# Reading the Surface of an SDR Oxidoreductase, Mutant by Mutant

How does a small protein hold on to a surface that mixes greasy side chains, charged groups and the polar backbone of a β-strand? Each calls for different chemistry, and one fold has to supply it all. Our target is an SDR family oxidoreductase from Priestia, possibly one domain of it, and our binder is a 73-residue minibinder. Every structure and binding effect here, however believable, is computed rather than measured.

The target: MSHSLFIKTDVTNSQDVKNLVSHTYSTFGKIDVGFNNAANTEAASNATHEFKEEDFDHLINVTLKSVWLCMKYQLQVMTKQNSGVIVNTSSMDAILCSAGTGVYAAGKSGVIALTKSVAQEYGHQNIRINSLCPGAFRTSMLEEKFLALSSEEKEKLNESYQKLNALGRIGDPLEAAKAVKWLLSDDASFVTGQNIIVDGGIGFRFESQ

The starting binder: MAMLNIPLPEGPPARERLLDLVMGFVASIFRDGEAFERNGEEAFETANRLMELDPDSEEYRRLKRRFNEILRR

Folding the sequences together gives this model.
């Protein structure tokens, strides 16, 4: 094996993120594409007055600061190149803002705002930066919950997604990944600073219906 | 936290193949971040090997099936 093109990048520490980006750059001499996703879905749901400060700090660090750190170091490279493409993940929770999830929603909304601001800073250097805002997808976590339900409960859950999503179903993770691939490709060359919603239509439906 | 930092190859066919591998990683992350953390190193090793192979070869086709299998774990 002469060169490793793909390097595992699951990091939660500022120095580790810096070192990983520096290692990638020293090995390959460039970074063309960045994808930054906070994989932690331990979003605490709690009444605001009972939310622990430690949980607040953790959620903000994972959902928002981590994305900022990734971009910070990616952009130190991409500005030297005058080229680059970044996709950050947000969530429809940033838009829907359900009761009890305010800290997570704040973090994910912050990703959208950072994406807009940073895209304005670096557009003239041929760097595109967008966020992806996924809705409900068929994750392993959802599958596990689904399997634990009674037949009647499964039917109600399926009916809920059919009712809420304009497309009448939950999404497959590959459908979100295709949007990411498009945003990273030259086919999206005029797309920057955007929050691309991939949610089967839940975000614009009349909730009272 | 999943972070990908990718240098793209020259030439449109090679870039497209690399972005297809990236799409596979992204789908796996969205499906199950914990499984991605368990299996990601093996998937990365497999993807790096795929980029060295002739895409029309039998070894490439076999390894590509293996890559997709790893990502579904």

The binder lays its N-terminal strand along target residues Asp32 to Asn37 and sets its first helix against the target helix running through Ala177 and Lys181. Mutations are always in the binder, and each mutant is compared with the template, our best design so far.

## 1. Ala2Pro + Asp32Asn + Phe44His

In the starting template, Ala2 makes a backbone hydrogen bond with target Asn37, Asp32 hydrogen-bonds to target Ser140, and Phe44 rests on target Phe6. The modelled interaction gets much weaker. Pro2 keeps the backbone bond and His44 touches target Phe6 and Ile7, but Asn32 loses the hydrogen bond. That loss may contribute, although we cannot separate the three mutations.

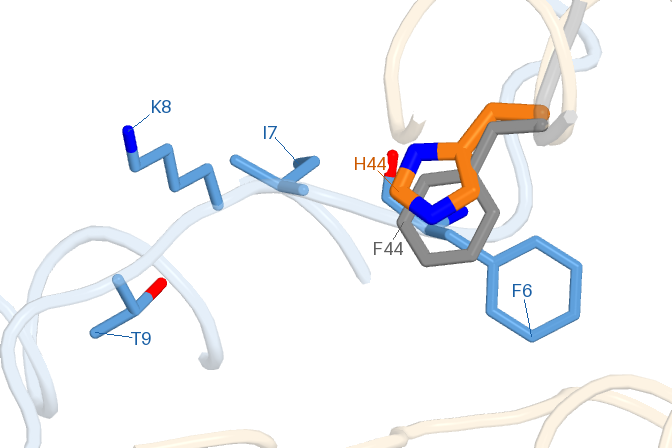
Phe44His beside target Phe6 and Ile7, with the old side chain gray, the new one orange and target residues blue. Each close-up shows one of several predicted models, with close polar atoms joined by dashes; the discussion ignores those that don't recur across predictions.

## 2. Leu4Ala + Asp20Ile + Met23Val

Leu4 pairs with and lies against target Phe35. On the first helix, Asp20 forms a salt bridge with target Lys181, and Met23 covers target Leu174, Ala177, Lys178 and Lys181. This mutant is predicted to bind far worse, and no reliable placement emerges. Shortening two hydrophobic side chains while deleting a charge pair plausibly removes too much.

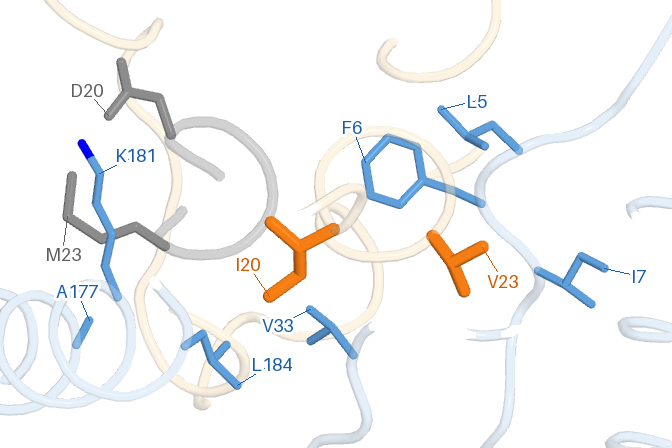
Met23Val and Asp20Ile, laid onto the template's pose, near target Ala177 and Lys181.

## 3. Phe30Asp

Phe30, on the first helix, sits among target Phe35, Thr89, Leu132, Ala176 and Val180. The mutation is computed to be strongly unfavorable. Asp30 only grazes target Asn37, Thr139 and Pro173, and binder Ile29 loses its contact too. This largely nonpolar pocket probably needs filling, and a carboxylate would pay heavily to shed its water there.

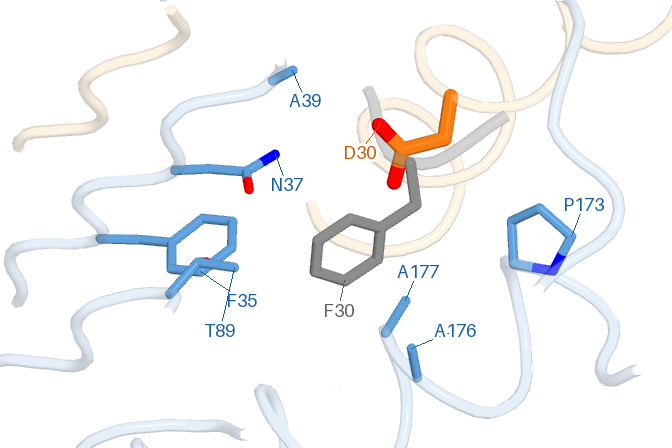
Phe30Asp with target Phe35, Thr89 and Ala176.

## 4. Leu8Met

Just beyond the strand, Leu8 touches target Asp32 and Val33 and makes backbone hydrogen bonds to target Lys30 and Asp32. The score is essentially unchanged, so we keep leucine. Methionine reproduces every contact, which fits a position that leans on its backbone and accepts a similar side chain.

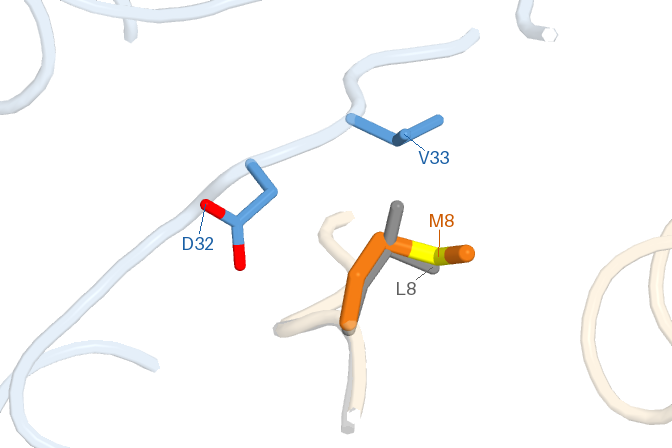
Leu8Met beside target Asp32 and Val33.

## 5. Met23Ala + Glu37Val + Met51Asp

Met23 spans the target helix from Leu174 to Lys181. On the binder's second helix, Glu37 brushes target Lys8, and Met51 has no stable partner. The mutant is inferior by the score. Ala23 reaches only target Lys181, while Val37 skims target Phe6 and Asp51 meets target His3. Lost coverage at position 23 is a reasonable suspect, though it is not isolated.

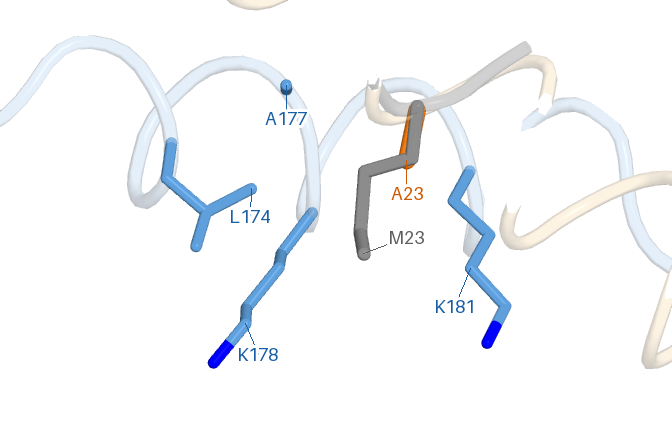
Met23Ala facing target Leu174, Ala177, Lys178 and Lys181.

## 6. Phe25Ser + Arg31Val + Glu52Ala

Phe25 leans on target Phe6. Arg31, ending the first helix, touches target Pro173 and bonds backbone to backbone with target Ser140, while Glu52 hardly reaches the target's N-terminus. Predicted binding is much worse, with no trustworthy arrangement of the pair. Losing an aromatic ring or putting β-branched valine in a helix could each be responsible.

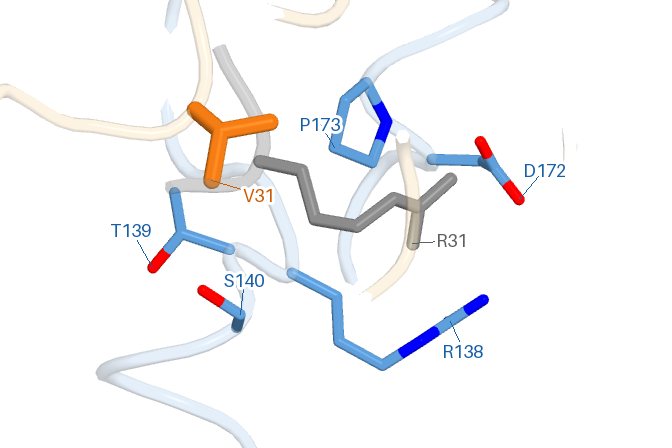
Arg31Val near target Thr139, Ser140 and Pro173.

## 7. Met1Phe

At the strand's tip, Met1 contacts target Val11, Asn36, Asn37, Ala38 and Ser66. The modelled interaction stays about level, and methionine remains. The ring keeps those partners and adds target Val67 and Cys70, so touching more residues need not bring a predicted gain.

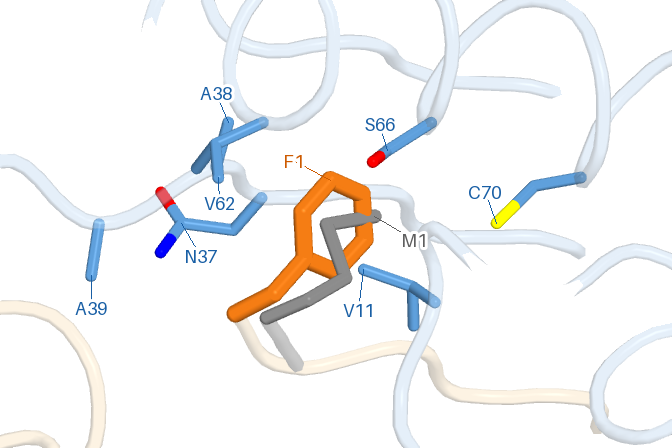
Met1Phe among target Val11, Asn37, Ser66 and Cys70.

## 8. Glu10Phe + Arg15Glu + Glu41Asp

Loop residue Glu10 and second-helix Glu41 lightly touch target Lys30 and Lys8, respectively, while Arg15 forms a salt bridge with target Asp186. The combination is computed to be highly unfavorable, and the binder's position becomes uncertain. Reversing the charge at 15 could turn attraction into repulsion, but the other mutations may share the blame.

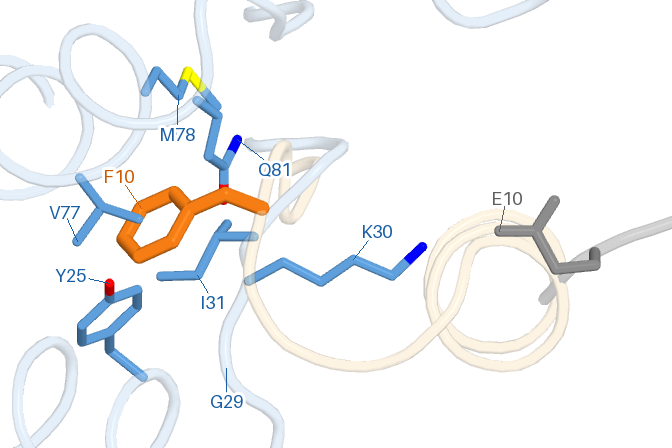
Glu10Phe, superimposed on the template's pose, near target Lys30 and Ile31.

## 9. Asn48His

Asn48, on the second helix, makes only glancing contact with target Ser4 and Leu5. The score hardly moves, and the template stands. Histidine is just as loosely engaged, now near target Phe28, which suggests that neither side chain contributes much in this template.

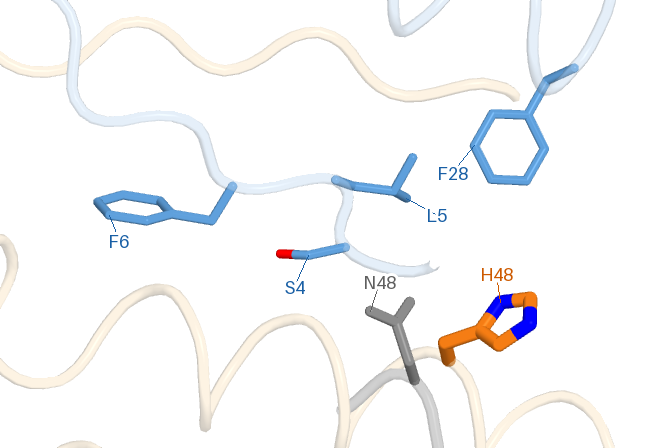
Asn48His with target Ser4, Leu5 and Phe28.

## 10. Val26Phe

Val26, a helical turn from Phe30, nestles against target Phe35, Ala177 and Val180. Here the modelled interaction weakens. Phenylalanine retains those neighbors and adds target Leu184, so the contacts alone do not explain the result. Perhaps the ring crowds a space suited to valine.

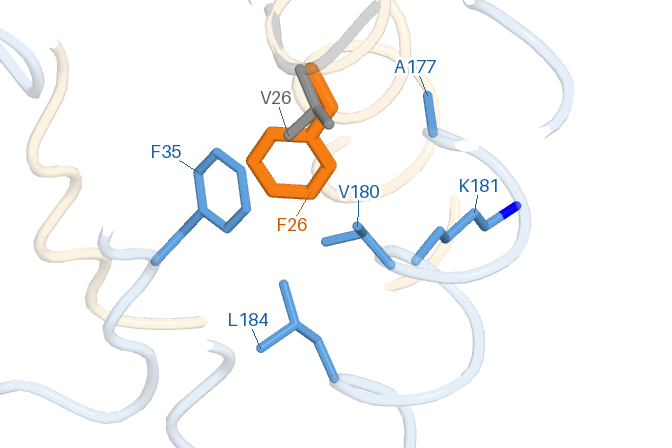
Val26Phe against target Phe35, Ala177, Val180 and Leu184.

## 11. Leu4Lys + Arg31Ile + Phe44Tyr

Leu4 lies on target Phe35, Arg31 meets target Ser140 and Pro173, and Phe44 contacts target Phe6. By the score this mutant is far inferior, and it finds no dependable pose. A charge beside the target's Phe35 ring may be costly, as may β-branching at 31, but neither is tested alone.

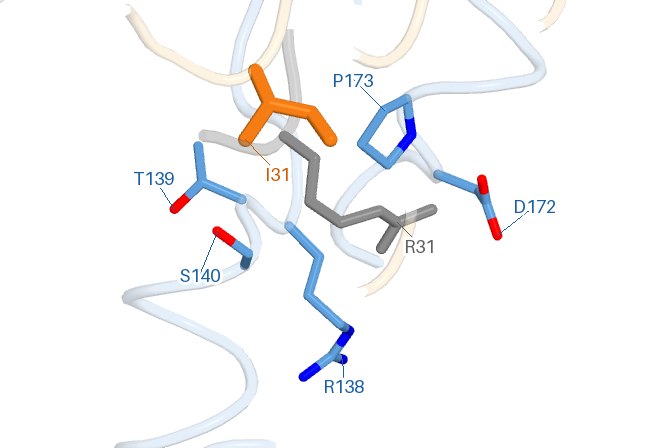
Arg31Ile near target Thr139, Ser140 and Pro173.

## 12. Pro7Arg

Pro7 follows the binder's strand and touches target Leu5, Phe28 and Lys30. The mutant is predicted to bind better and becomes our template. Arg7 contacts target Met1, Phe28 and Lys30 and hydrogen-bonds through its backbone to target His3, although binder Leu8 gives up its bond to target Lys30. Proline has no backbone NH, so replacing it may help engage the target's N-terminus, as may arginine's reach.

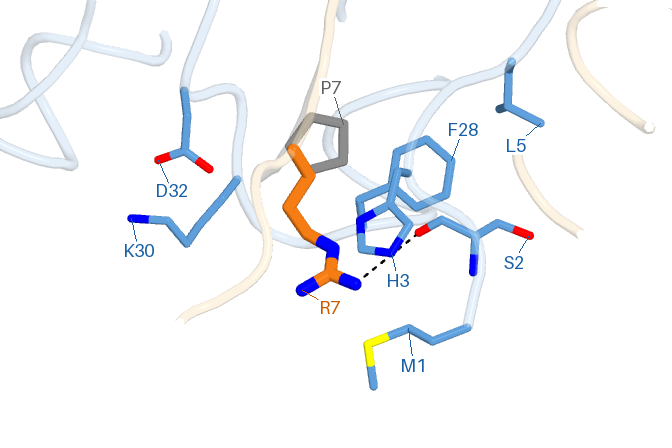
Pro7Arg with target Met1, His3, Phe28 and Lys30.

## 13. Arg31Leu

In the new template, Arg31 still touches target Pro173 and bonds through its backbone to target Ser140. The substitution is computed to be unfavorable. Leucine keeps both contacts and adds target Thr139, while distant binder Arg7 loses a hydrogen bond to target His3. The local contacts offer no clear explanation. Leucine is not β-branched, so branching cannot be the whole story here; this site may simply prefer a polar, charged side chain.

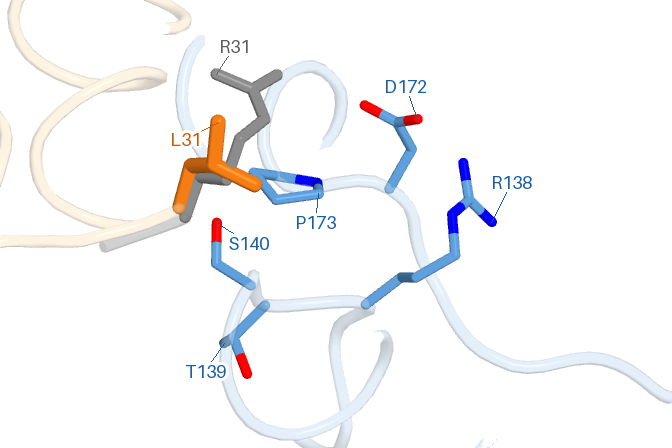
Arg31Leu beside target Thr139, Ser140 and Pro173.

## 14. Asn5Leu + Phe25Met + Phe44His

Strand residue Asn5 touches target Ile31 and hydrogen-bonds to target Gln74. Phe25 now has no consistent partner, and Phe44 lies along target Ser4, Leu5 and Phe6. The modelled interaction gets stronger, and we carry all three mutations forward.

Leu5 trades the hydrogen bond for a mostly hydrophobic cluster of target Leu20, Val21, Thr24, Ile31 and Gln74. His44 adds a hydrogen bond to target Ser4, which Met25 just brushes, and binder Arg31 gains another to target Ser140. Burying leucine is an attractive explanation, but the credit belongs to the set. Notice that Phe44His also appeared in mutant 1, with different companions and the opposite outcome.

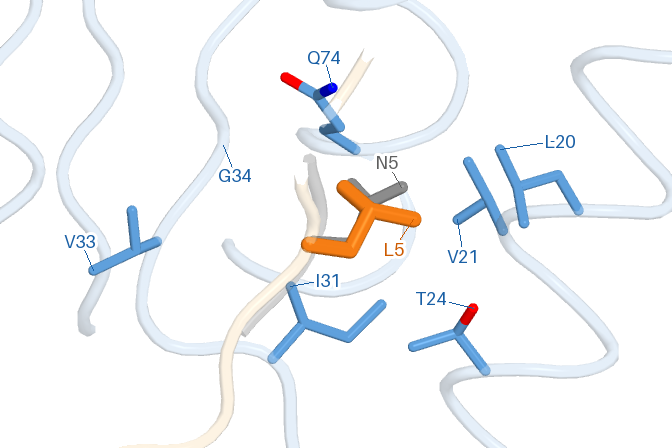
Asn5Leu among target Leu20, Val21, Thr24, Ile31 and Gln74.

## 15. Glu16Leu

Glu16, on the first helix, forms a salt bridge with target Lys181. Predicted binding is about the same, so glutamate stays. Leu16 makes no lasting target contact. The bridge seems dispensable, perhaps because binder Asp20 pairs with the same lysine.

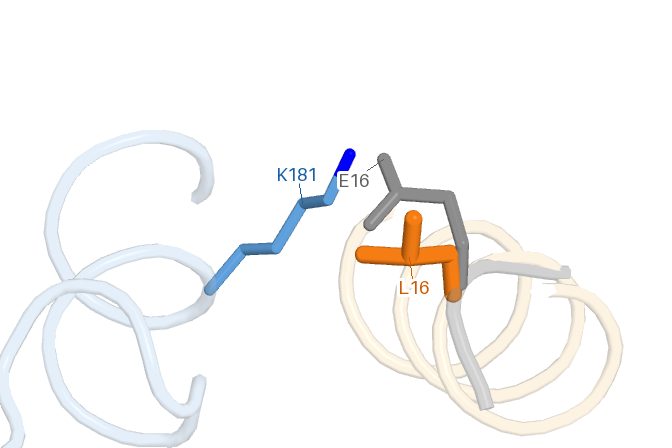
Glu16Leu near target Lys181.

## 16. Asp20Arg + Met23Phe + Arg31Trp

Asp20 pairs with target Lys181, Met23 covers the helix carrying that lysine, and Arg31 engages target Ser140 and Pro173. The modelled interaction becomes far weaker. Arg20 loses the salt bridge, while Phe23 keeps methionine's partners. Trp31 spreads onto target Arg138, Thr139 and Glu143 but retains only the backbone bond to target Ser140. Like charges facing each other and the loss of Arg31 are both plausible costs.

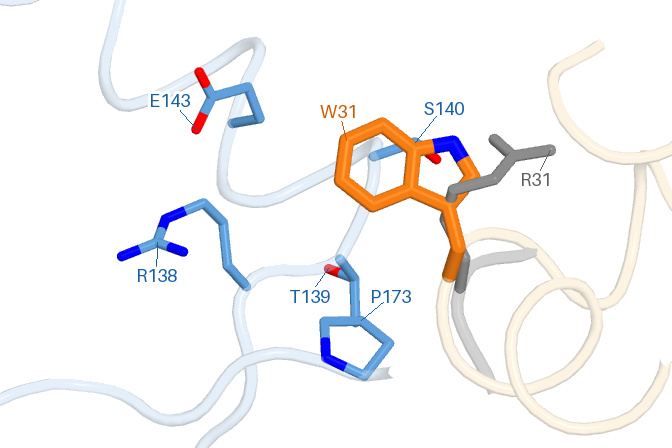
Arg31Trp with target Arg138, Ser140, Glu143 and Pro173.

## 17. Leu5Trp + Ile6Leu + Arg7Gly

Leu5 occupies its hydrophobic cluster, Ile6 pairs with target Asp32 and Val33, and Arg7 engages target Met1, His3, Phe28 and Lys30. This mutant is predicted to bind worse. Trp5 leaves target Thr24 and Ile31 for Cys70 and a hydrogen bond to Asn36. Leu6 preserves its contacts, but Gly7 only skims the surface and loses arginine's hydrogen bonds. A shifted fit at 5 or a looser loop at 7 could account for the decline.

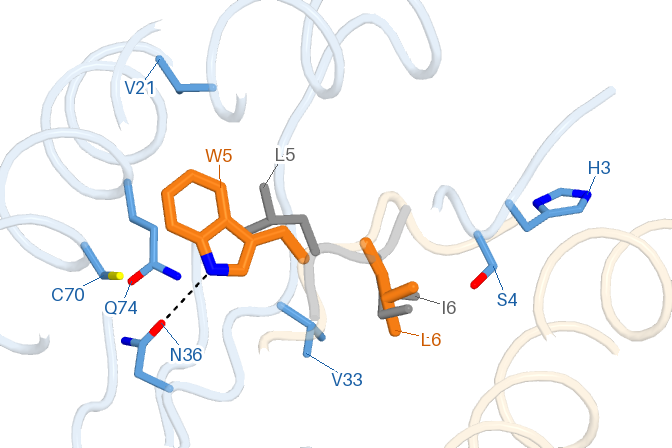
Leu5Trp and Ile6Leu near target Val21, Val33, Asn36 and Cys70.

## What this target asks of a binder

The best design is mutant 14, carrying Asn5Leu + Pro7Arg + Phe25Met + Phe44His. It is superior to the start by the score, and its interface is predicted with confidence.

Its sequence: MAMLLIRLPEGPPARERLLDLVMGMVASIFRDGEAFERNGEEAHETANRLMELDPDSEEYRRLKRRFNEILRR

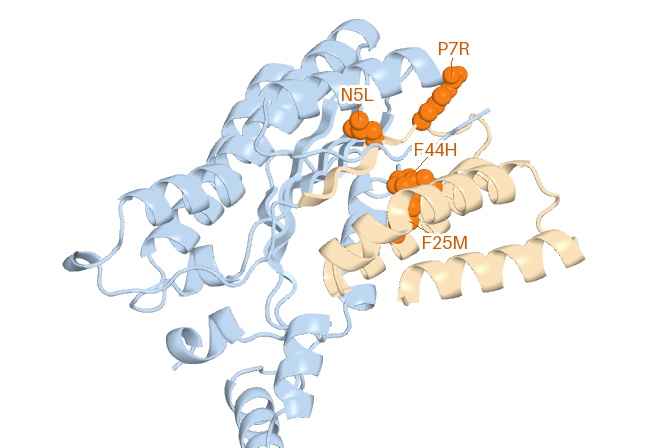
The final complex, with the target pale blue, the binder pale orange and side chains that differ from the start as orange spheres.

The predictions favor a binder strand that pairs with the target through positions 2, 4 and 6, followed by arginine rather than proline at 7. On the first helix, they favor Phe30 in the nonpolar pocket, compact Val26 beside it, and Arg31 near target Ser140.

With less certainty, because these positions changed only in groups, they favor leucines at 4 and 5, a long hydrophobic side chain at 23, and His44 near target Ser4. The same caution applies to Asp20 facing target Lys181, Asp32 bonding to target Ser140, and Arg15 near target Asp186. Positions 1, 8, 16 and 48 tolerate the substitutions tried.

The predictions argue against charge in the hydrophobic pocket, extra bulk at 26, hydrophobic replacements at 31 and, more tentatively, reversed charges at 15 or 20. Throughout, suitable size and chemistry appear to matter more than how many neighbors a side chain touches.